# Changing a nanobody against a LuxR-type helix-turn-helix protein

The target is an HTH luxR-type domain-containing protein from Slackia equolifaciens: MPPNDNQQTRSEMDKTASPKDYVDVIGARSEILAEECGLSPREAEIVALIARGRTLKSISEELYISMNTVKTHVSHVYQKCDVHTREELIGLVENTKGV

The starting binder is a nanobody, numbered sequentially along its chain: QVQLVESGGGSVQAGGSLRLSCAASGQTSGLILAGWFRQAPGKEREGVAALYAISGITYYADSVKGRFTVSLDNAKNTVYLQMNSLKPEDTALYYCAAIYLTRSGGGVRSLEDYWGQGTQVTVSA

Predicted structure:
């Protein structure tokens, strides 16, 4: 394996770039929280949408599920992540970081 | 630790297809994100396509939407990039990359980024 000294790659890695910096930090933090809390795939998807500021109504429309189903998933997310409000959940996502 | 090995790069004429593979080995539990990134000479690296392992959410750069598809085979710990309708501007060094969340003794979590060495894709007019 050559040393990681490709001039272009090395220069960009010296900026401490992470793969998530090229795609989406909010999505990455949501995914990390999903792993930590043991969320299901659907719960993880809903957390990512909530973290981006989506309303429950818009989530139900995008995912083609009823409002009651969305609310049930959110309740399970709150229970698994030990939070009680949307603001607490968003704060937890924003404070989720590695290292 | 994790090693990522890309394969499938090469030369192709415009309109052609290639399939890139990125096999992960080592301590591969805790995958958060896996994806493909590229850098052409004189340009900044850009994200091409990525997949979030739990939610299944995908990301595609606008320039590749509808032409490229990212997928993950969990059983083989391999992420793929199917590239169709290739254009000369897709010419670049393509990198696989992944983020894993691991736990050390005492339960401390650690985010670990891994990059492959890159595989060249060249699309001739």
């Amino acid at each position: 394996m050559p040393p990681n000294d490709n001039q272009q790659t090395r220069s960009e890695m010296d900026k401490t770039a992470s793969p998530k910096d090229y795609v989406d930090v909010i999505g990455a933090r949501s995914e990390i929280l999903a792993e930590e809390c043991g969320l299901s795939p659907r719960e993880a998807e809903i957390v990512a949408l909530i973290a981006r500021g989506r309303t429950l109504k818009s989530i139900s429309e995008e995912l083609y599920i009823s409002m009651n189903t969305v609310k049930t998933h959110v309740s399970h997310v709150y229970q698994k992540c030990d939070v009680h409000t949307r603001e607490e959940l968003i704060g937890l996502v924003e404070n989720t970081k590695g290292v | 630790q994790v090693q990522l090995v890309e394969s499938g790069g090469g030369s192709v004429q415009a309109g052609g297809s290639l399939r890139l593979s990125c096999a992960a080995s080592g301590q591969t539990s805790g995958l958060i994100l896996a994806g493909w990134f590229r850098q052409a000479p004189g340009k900044e690296r850009e994200g091409v396509a990525a997949l979030y392992a739990i939610s299944g959410i995908t990301y595609y750069a606008d320039s590749v939407k509808g032409r490229f598809t990212v997928s993950l085979d969990n059983a083989k710990n391999t992420v793929y990039l199917q590239m169709n309708s290739l254009k000369p501007e897709d010419t670049a060094l393509y990198y696989c990359a992944a983020i894993y969340l691991t736990r050390s003794g005492g339960g401390v979590r650690s985010l670990e980024d891994y990059w492959g060495q890159g595989t060249q894709v060249t699309v001739s007019a």

All structures and binding outcomes here come from computational prediction, not measurement.

## Trial 1: I57->Y/L101->F

Is the binder predicted to bind better with I57->Y/L101->F? No, about the same. In CDR3, F101 extends the leucine's contact with target I32 to E35 and E36. In CDR2, Y57 gives up packing against target E45 and only grazes R52. Gain and loss may cancel, and the starting design stays.

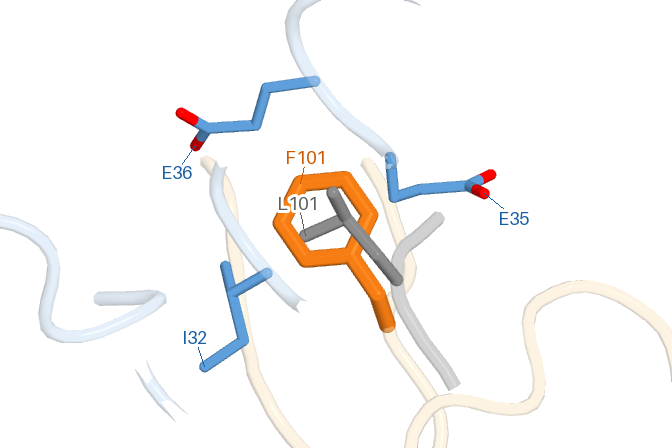
L101->F beside target I32, E35 and E36, with the old side chain gray, the new one orange and target residues blue. The close-ups each come from a single predicted structure, whose polar contacts are dashed; the text follows the consensus of the predictions, so the two can differ.

## Trial 2: Y52->F/Y59->I/D113->H

Would you keep the Y52->F/Y59->I/D113->H variant or drop it? Keep it, as predicted binding improves. Without its hydroxyl, CDR2 residue 52 loses a hydrogen bond to the target's D24 backbone, but it still lies against G27, A28 and E31 and adds V23. This largely nonpolar patch plausibly suits phenylalanine.

Binder I59 preserves the contact with target V23. In CDR3, H113 keeps the hydrogen bond to target S18 and packs against K20 instead of S18 and P19. No single change can claim the gain, and all three carry forward.

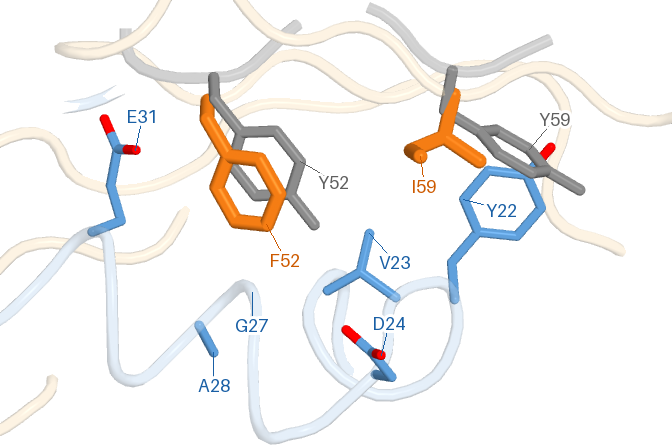
Y52->F/Y59->I near target V23, D24, G27, A28 and E31.

## Trial 3: F52->L/I54->T

Does F52->L/I54->T retain, exceed or fall short of the predicted binding of the best design so far? It falls far short. The smaller L52 no longer reaches target A28. Nearby, T54 gains a hydrogen bond to target E31 and touches A44, but stops packing against E31 and E35. Binder H113 also loses its bond to target S18. The new polar contact apparently cannot repay the lost packing.

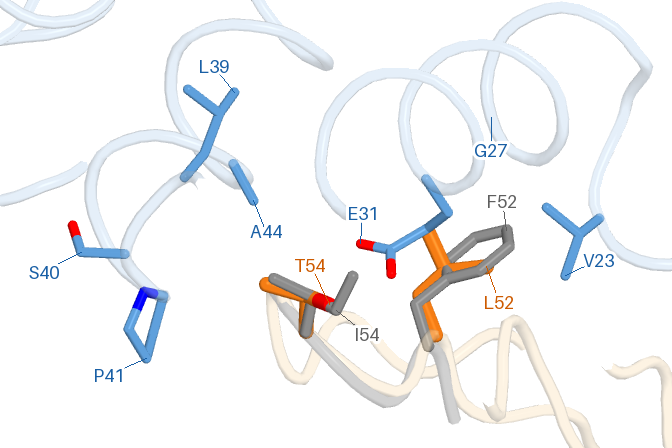
F52->L/I54->T near target V23, G27, E31 and A44.

## Trial 4: I54->L/S55->N/R103->Y

What is the expected affinity change for I54->L/S55->N/R103->Y? A large decrease, with no reliable bound structure to inspect. Before the changes, binder I54 and S55 hydrogen-bond to target E31 through their backbones, as does the serine hydroxyl, while CDR3's R103 forms a salt bridge with target E36. Reshaping the CDR2 side chains may disturb that close fit.

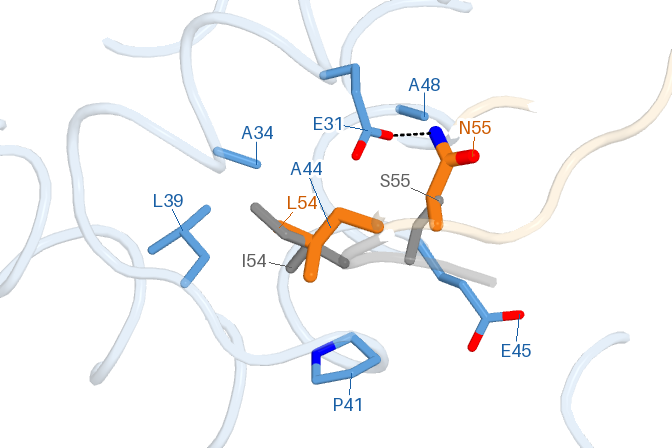
I54->L/S55->N near target E31, A34, A44 and E45.

## Trial 5: G30->R/F52->Y/I59->Y

Would swapping in G30->R/F52->Y/I59->Y improve the best design so far? No, the prediction is a setback. In CDR1, R30 forms a salt bridge with target E35, which glycine hardly reached. However, Y52 loses target V23 and A28, Y59 leaves V23 to brush R52, and H113 loses its bond to S18. Weaker nonpolar packing may outweigh the added charge pair.

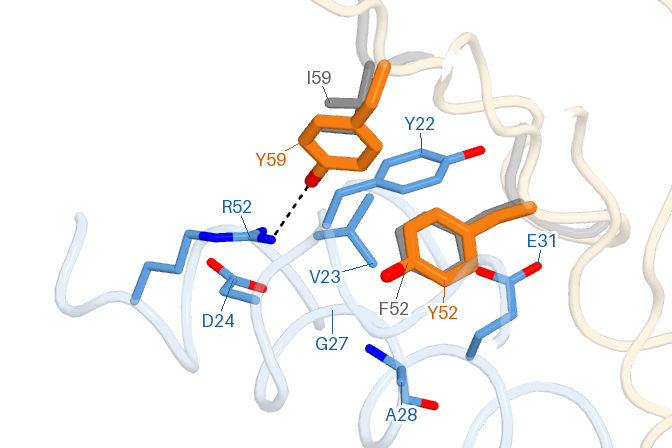
F52->Y/I59->Y near target V23, G27, A28, E31 and R52.

## Trial 6: F52->H/R109->E

Does the modelled binder hold the target better with F52->H/R109->E? No, far worse, and its placement becomes uncertain. CDR3's R109 normally pairs with target E36, hydrogen-bonds to the K97 backbone and packs against I32 and T96. Glutamate would put a negative charge beside E36, while histidine makes binder position 52 smaller and more polar. Either could be damaging.

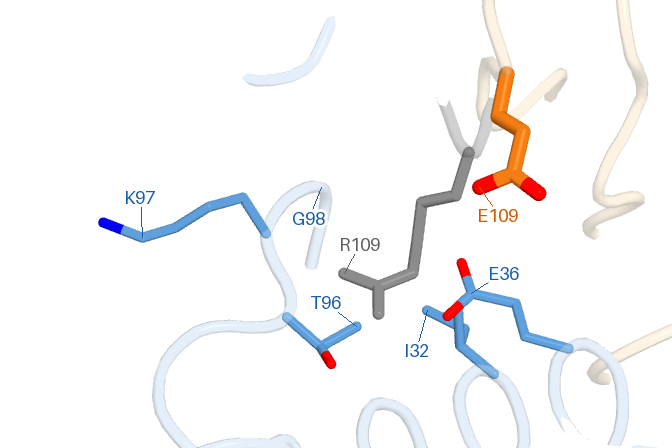
R109->E near target I32, E36, T96 and K97.

## Trial 7: A50->R/A98->V/L101->A

Should A50->R/A98->V/L101->A be kept or dropped? Drop it, since predicted binding suffers badly and no dependable complex emerges. Binder A50 in CDR2 and A98 in CDR3 only skim target V23 and P19, respectively, but light contact need not mean spare room. Larger side chains may crowd the interface or the nanobody itself, while A101 removes the side chain that lay against target E35.

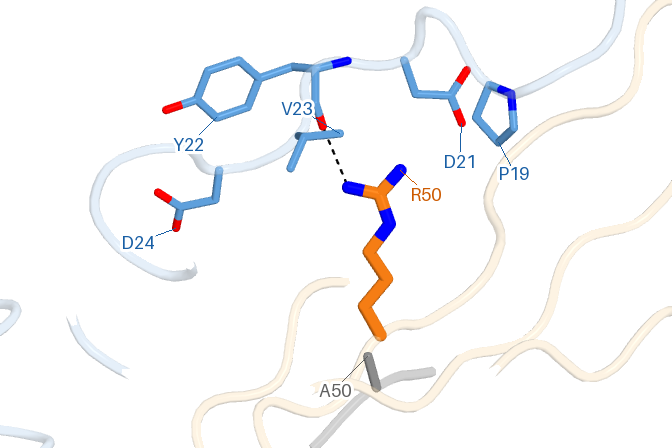
A50->R near target P19, Y22, V23 and D24.

## Trial 8: R109->L/L111->F

Does R109->L/L111->F match, beat or trail the best design so far? In the prediction, it trails by a wide margin. L109 still touches target E36 but loses the salt bridge, the bond to K97 and the packing against I32 and T96. Also in CDR3, F111 keeps target I32 and G98 but loses V99. Elsewhere, binder I99 leaves target P19 and H113 loses its bond to S18. Losing arginine's charge and reach is a plausible cause.

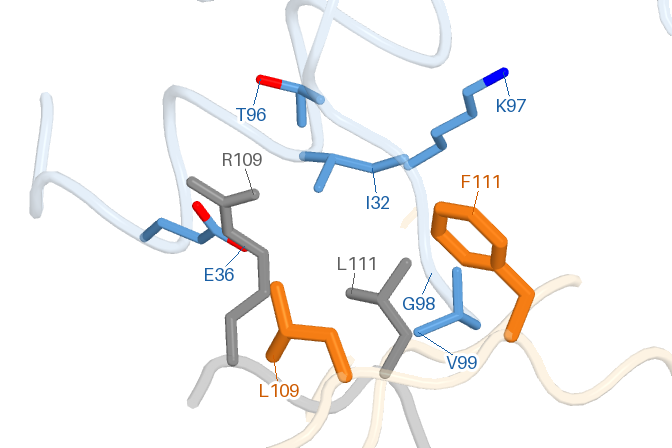
R109->L/L111->F near target I32, E36, K97, G98 and V99.

## Trial 9: F52->E/I54->Y/I57->Y

How is affinity expected to move with F52->E/I54->Y/I57->Y? Sharply down, with no trustworthy binding arrangement. E52 would bring a negative charge to the patch beside target E31, and Y54 a bulky ring where isoleucine fits against E31, A34 and E35. Y57 appears without net harm in trial 1, so the other two changes are likelier causes.

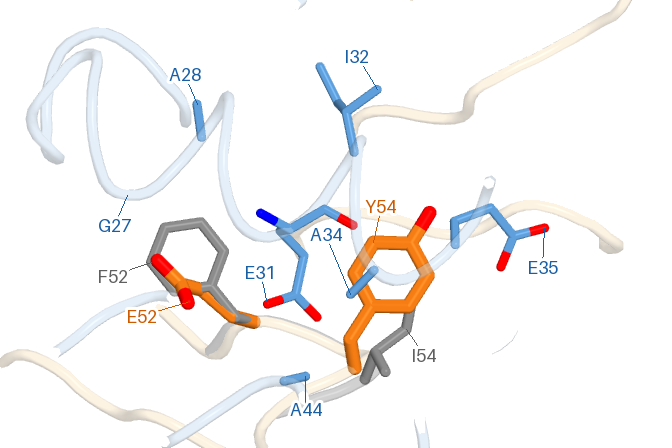
F52->E/I54->Y laid onto the earlier design's pose, near target G27, A28, E31, A34 and E35.

## Trial 10: F52->S/S55->Y/A97->G

Would moving to F52->S/S55->Y/A97->G be an improvement? No, it is a major predicted setback, and the binder finds no convincing position. S52 removes the ring covering target V23, G27 and A28. Y55 may be too large for serine's place against target E31, A44 and E45. In CDR3, G97 removes the methyl group touching target P19. Their separate costs are unknown.

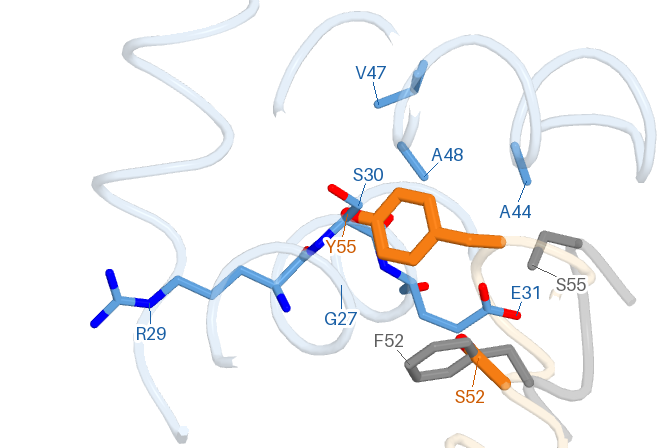
F52->S/S55->Y laid onto the earlier design's pose, near target G27, E31 and A44.

## Trial 11: I59->R/R103->Y

Is computed binding stronger with I59->R/R103->Y? No, it is much the same, so neither change is adopted. Binder R59 leaves target V23 and sits near the like-charged R52. Y103 replaces the salt bridge to target E36 with a hydrogen bond and packing. Both positions seem tolerant, which points toward the CDR2 changes as the trouble in trial 4.

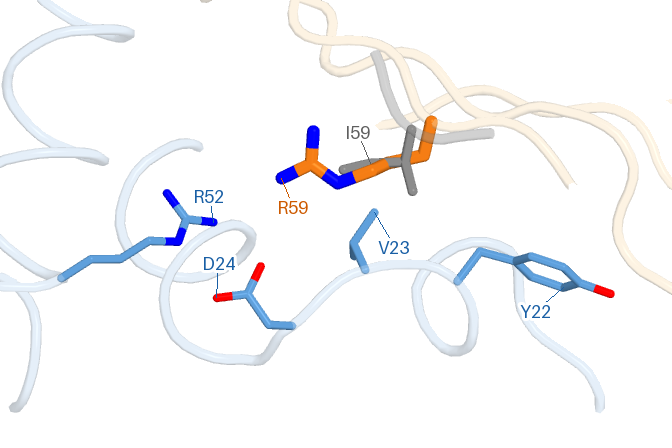
I59->R near target V23, D24 and R52.

## Trial 12: I54->T/R109->E

Would you hold on to I54->T/R109->E or let it go? Let it go, because predicted binding falls steeply and the complex cannot be modelled reliably. Threonine shrinks the side chain against target E31, A34 and E35, and glutamate reverses the charge facing E36. Both changes appear in earlier losing variants, so repulsion and lost packing remain possible explanations.

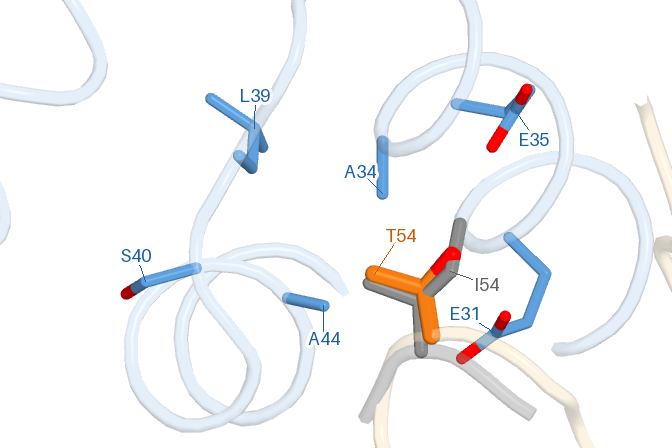
I54->T near target E31, A34, E35 and A44.

## Trial 13: G30->Q/L33->F/L111->A

Does G30->Q/L33->F/L111->A preserve, surpass or lose the predicted binding? It roughly preserves it, and the best design so far stands. In CDR1, Q30 packs against target E35, while F33 keeps V23 but leaves P19 and K20. A111 gives up target I32 and V99 yet gains a backbone hydrogen bond with G98. Binder L101 now touches target I32, so neighbors may compensate for a smaller residue at 111.

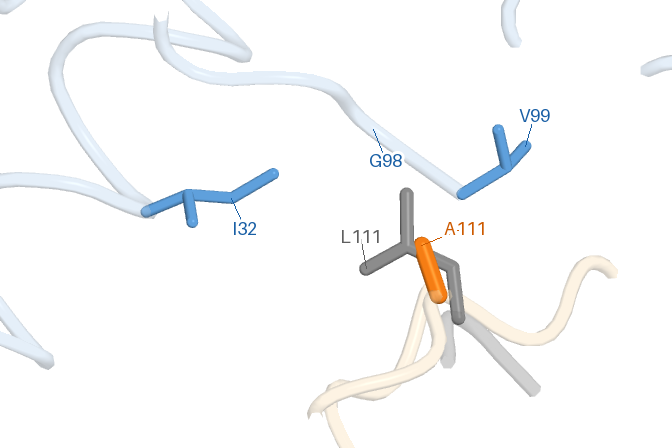
L111->A near target I32, G98 and V99.

## Trial 14: I59->Y/I99->D

What affinity change is expected from I59->Y/I99->D? An increase, and both changes carry forward. Binder Y59 keeps the contact with target V23 and adds a hydrogen bond to R52, using both ring and hydroxyl. It makes neither interaction in trial 5, so its fit seems to depend on the surrounding residues. In CDR3, D99 trades packing against target P19 and K20 for a hydrogen bond to S18. Either change could supply the gain.

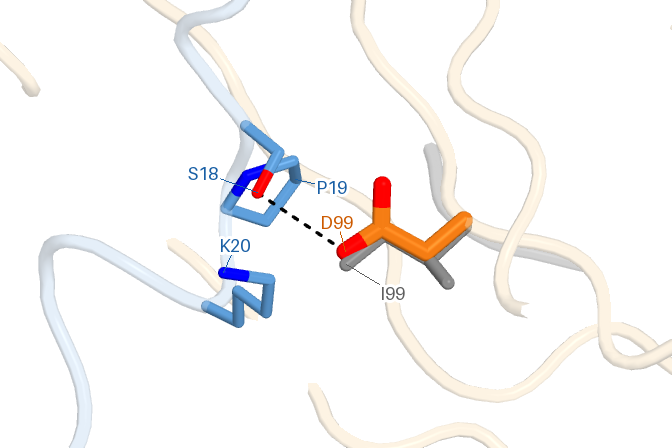
I99->D near target S18, P19 and K20.

## Trial 15: L33->N/S55->N/L111->P

Would switching to L33->N/S55->N/L111->P advance the design? No, predicted binding is far worse, leaving no credible pose. N33 puts a polar group where leucine meets target P19 and K20. N55 enlarges the serine that bonds to target E31, as in trial 4. Proline may distort CDR3 where L111 touches target K20 and I32. Any of these could contribute.

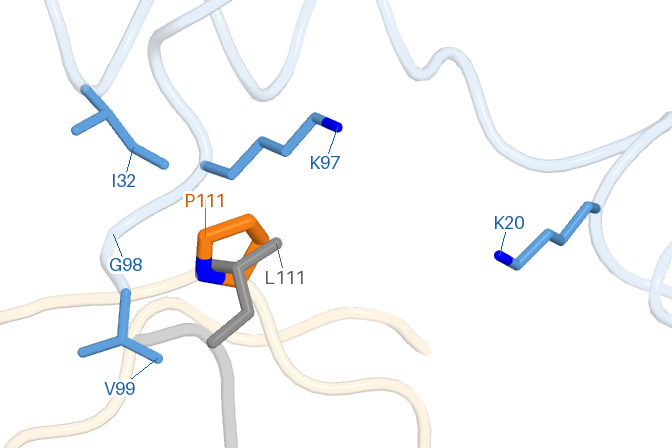
L111->P near target K20, I32 and G98.

## Trial 16: I57->E/D99->I/E112->K

Is the binder predicted to do better with I57->E/D99->I/E112->K? Yes, and all three changes are kept. Binder E57 exchanges packing against the acidic target E45 for a salt bridge with R52, a sensible charge match. I99 gives up the bond to target S18 and restores packing against P19 and K20. CDR3 position 112 has no consistent target contact before or after, so contacts cannot explain any effect it has, though lysine might suit the acidic surface at a distance.

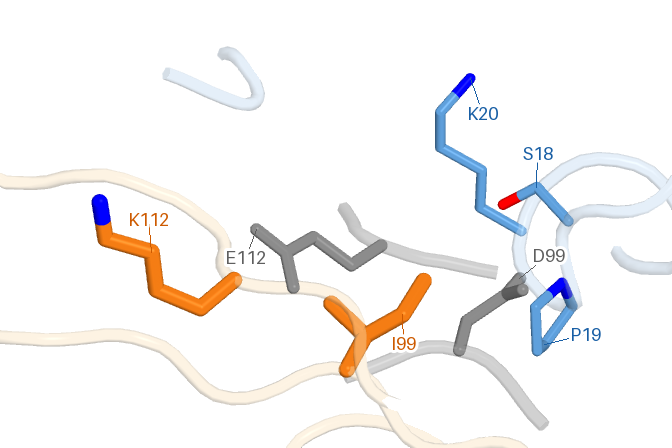
D99->I/E112->K with target S18, P19 and K20.

## What this target wants from a binder

The best design overall comes from trial 16, with a confidently modelled interface and far better predicted binding than the start. Its net changes are Y52->F/I57->E/E112->K/D113->H.

Its sequence is: QVQLVESGGGSVQAGGSLRLSCAASGQTSGLILAGWFRQAPGKEREGVAALFAISGETYYADSVKGRFTVSLDNAKNTVYLQMNSLKPEDTALYYCAAIYLTRSGGGVRSLKHYWGQGTQVTVSA

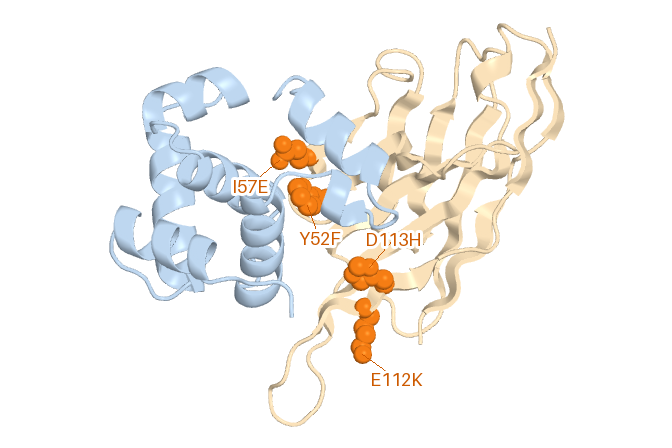
The final complex, with the target pale blue, the binder pale orange and side chains that differ from the start as orange spheres.

Because changes always come in groups, individual preferences are inferences. In CDR2, the predictions favor phenylalanine at 52 over target V23, G27 and A28, with isoleucine at 54 and a small serine at 55 as the loop's backbone bonds to target E31. Binder E57 and Y59 offer a negative charge and a hydroxyl to target R52, although 59 tolerates other side chains.

Around target P19, the favored design uses the nonpolar binder residues L33, F37, A97 and I99, with H113 against target K20. For the acidic target E35 and E36, the predictions favor keeping arginine at binder position 109, while 103 and 111 allow more variety.

The predictions argue against small or polar residues at binder position 52, replacing I54 or S55, and removing or reversing the charge at 109. They also advise caution with bulk at 50 and 98 and proline at 111. A new hydrogen bond or salt bridge does not guarantee better predicted binding when packing is lost along the way.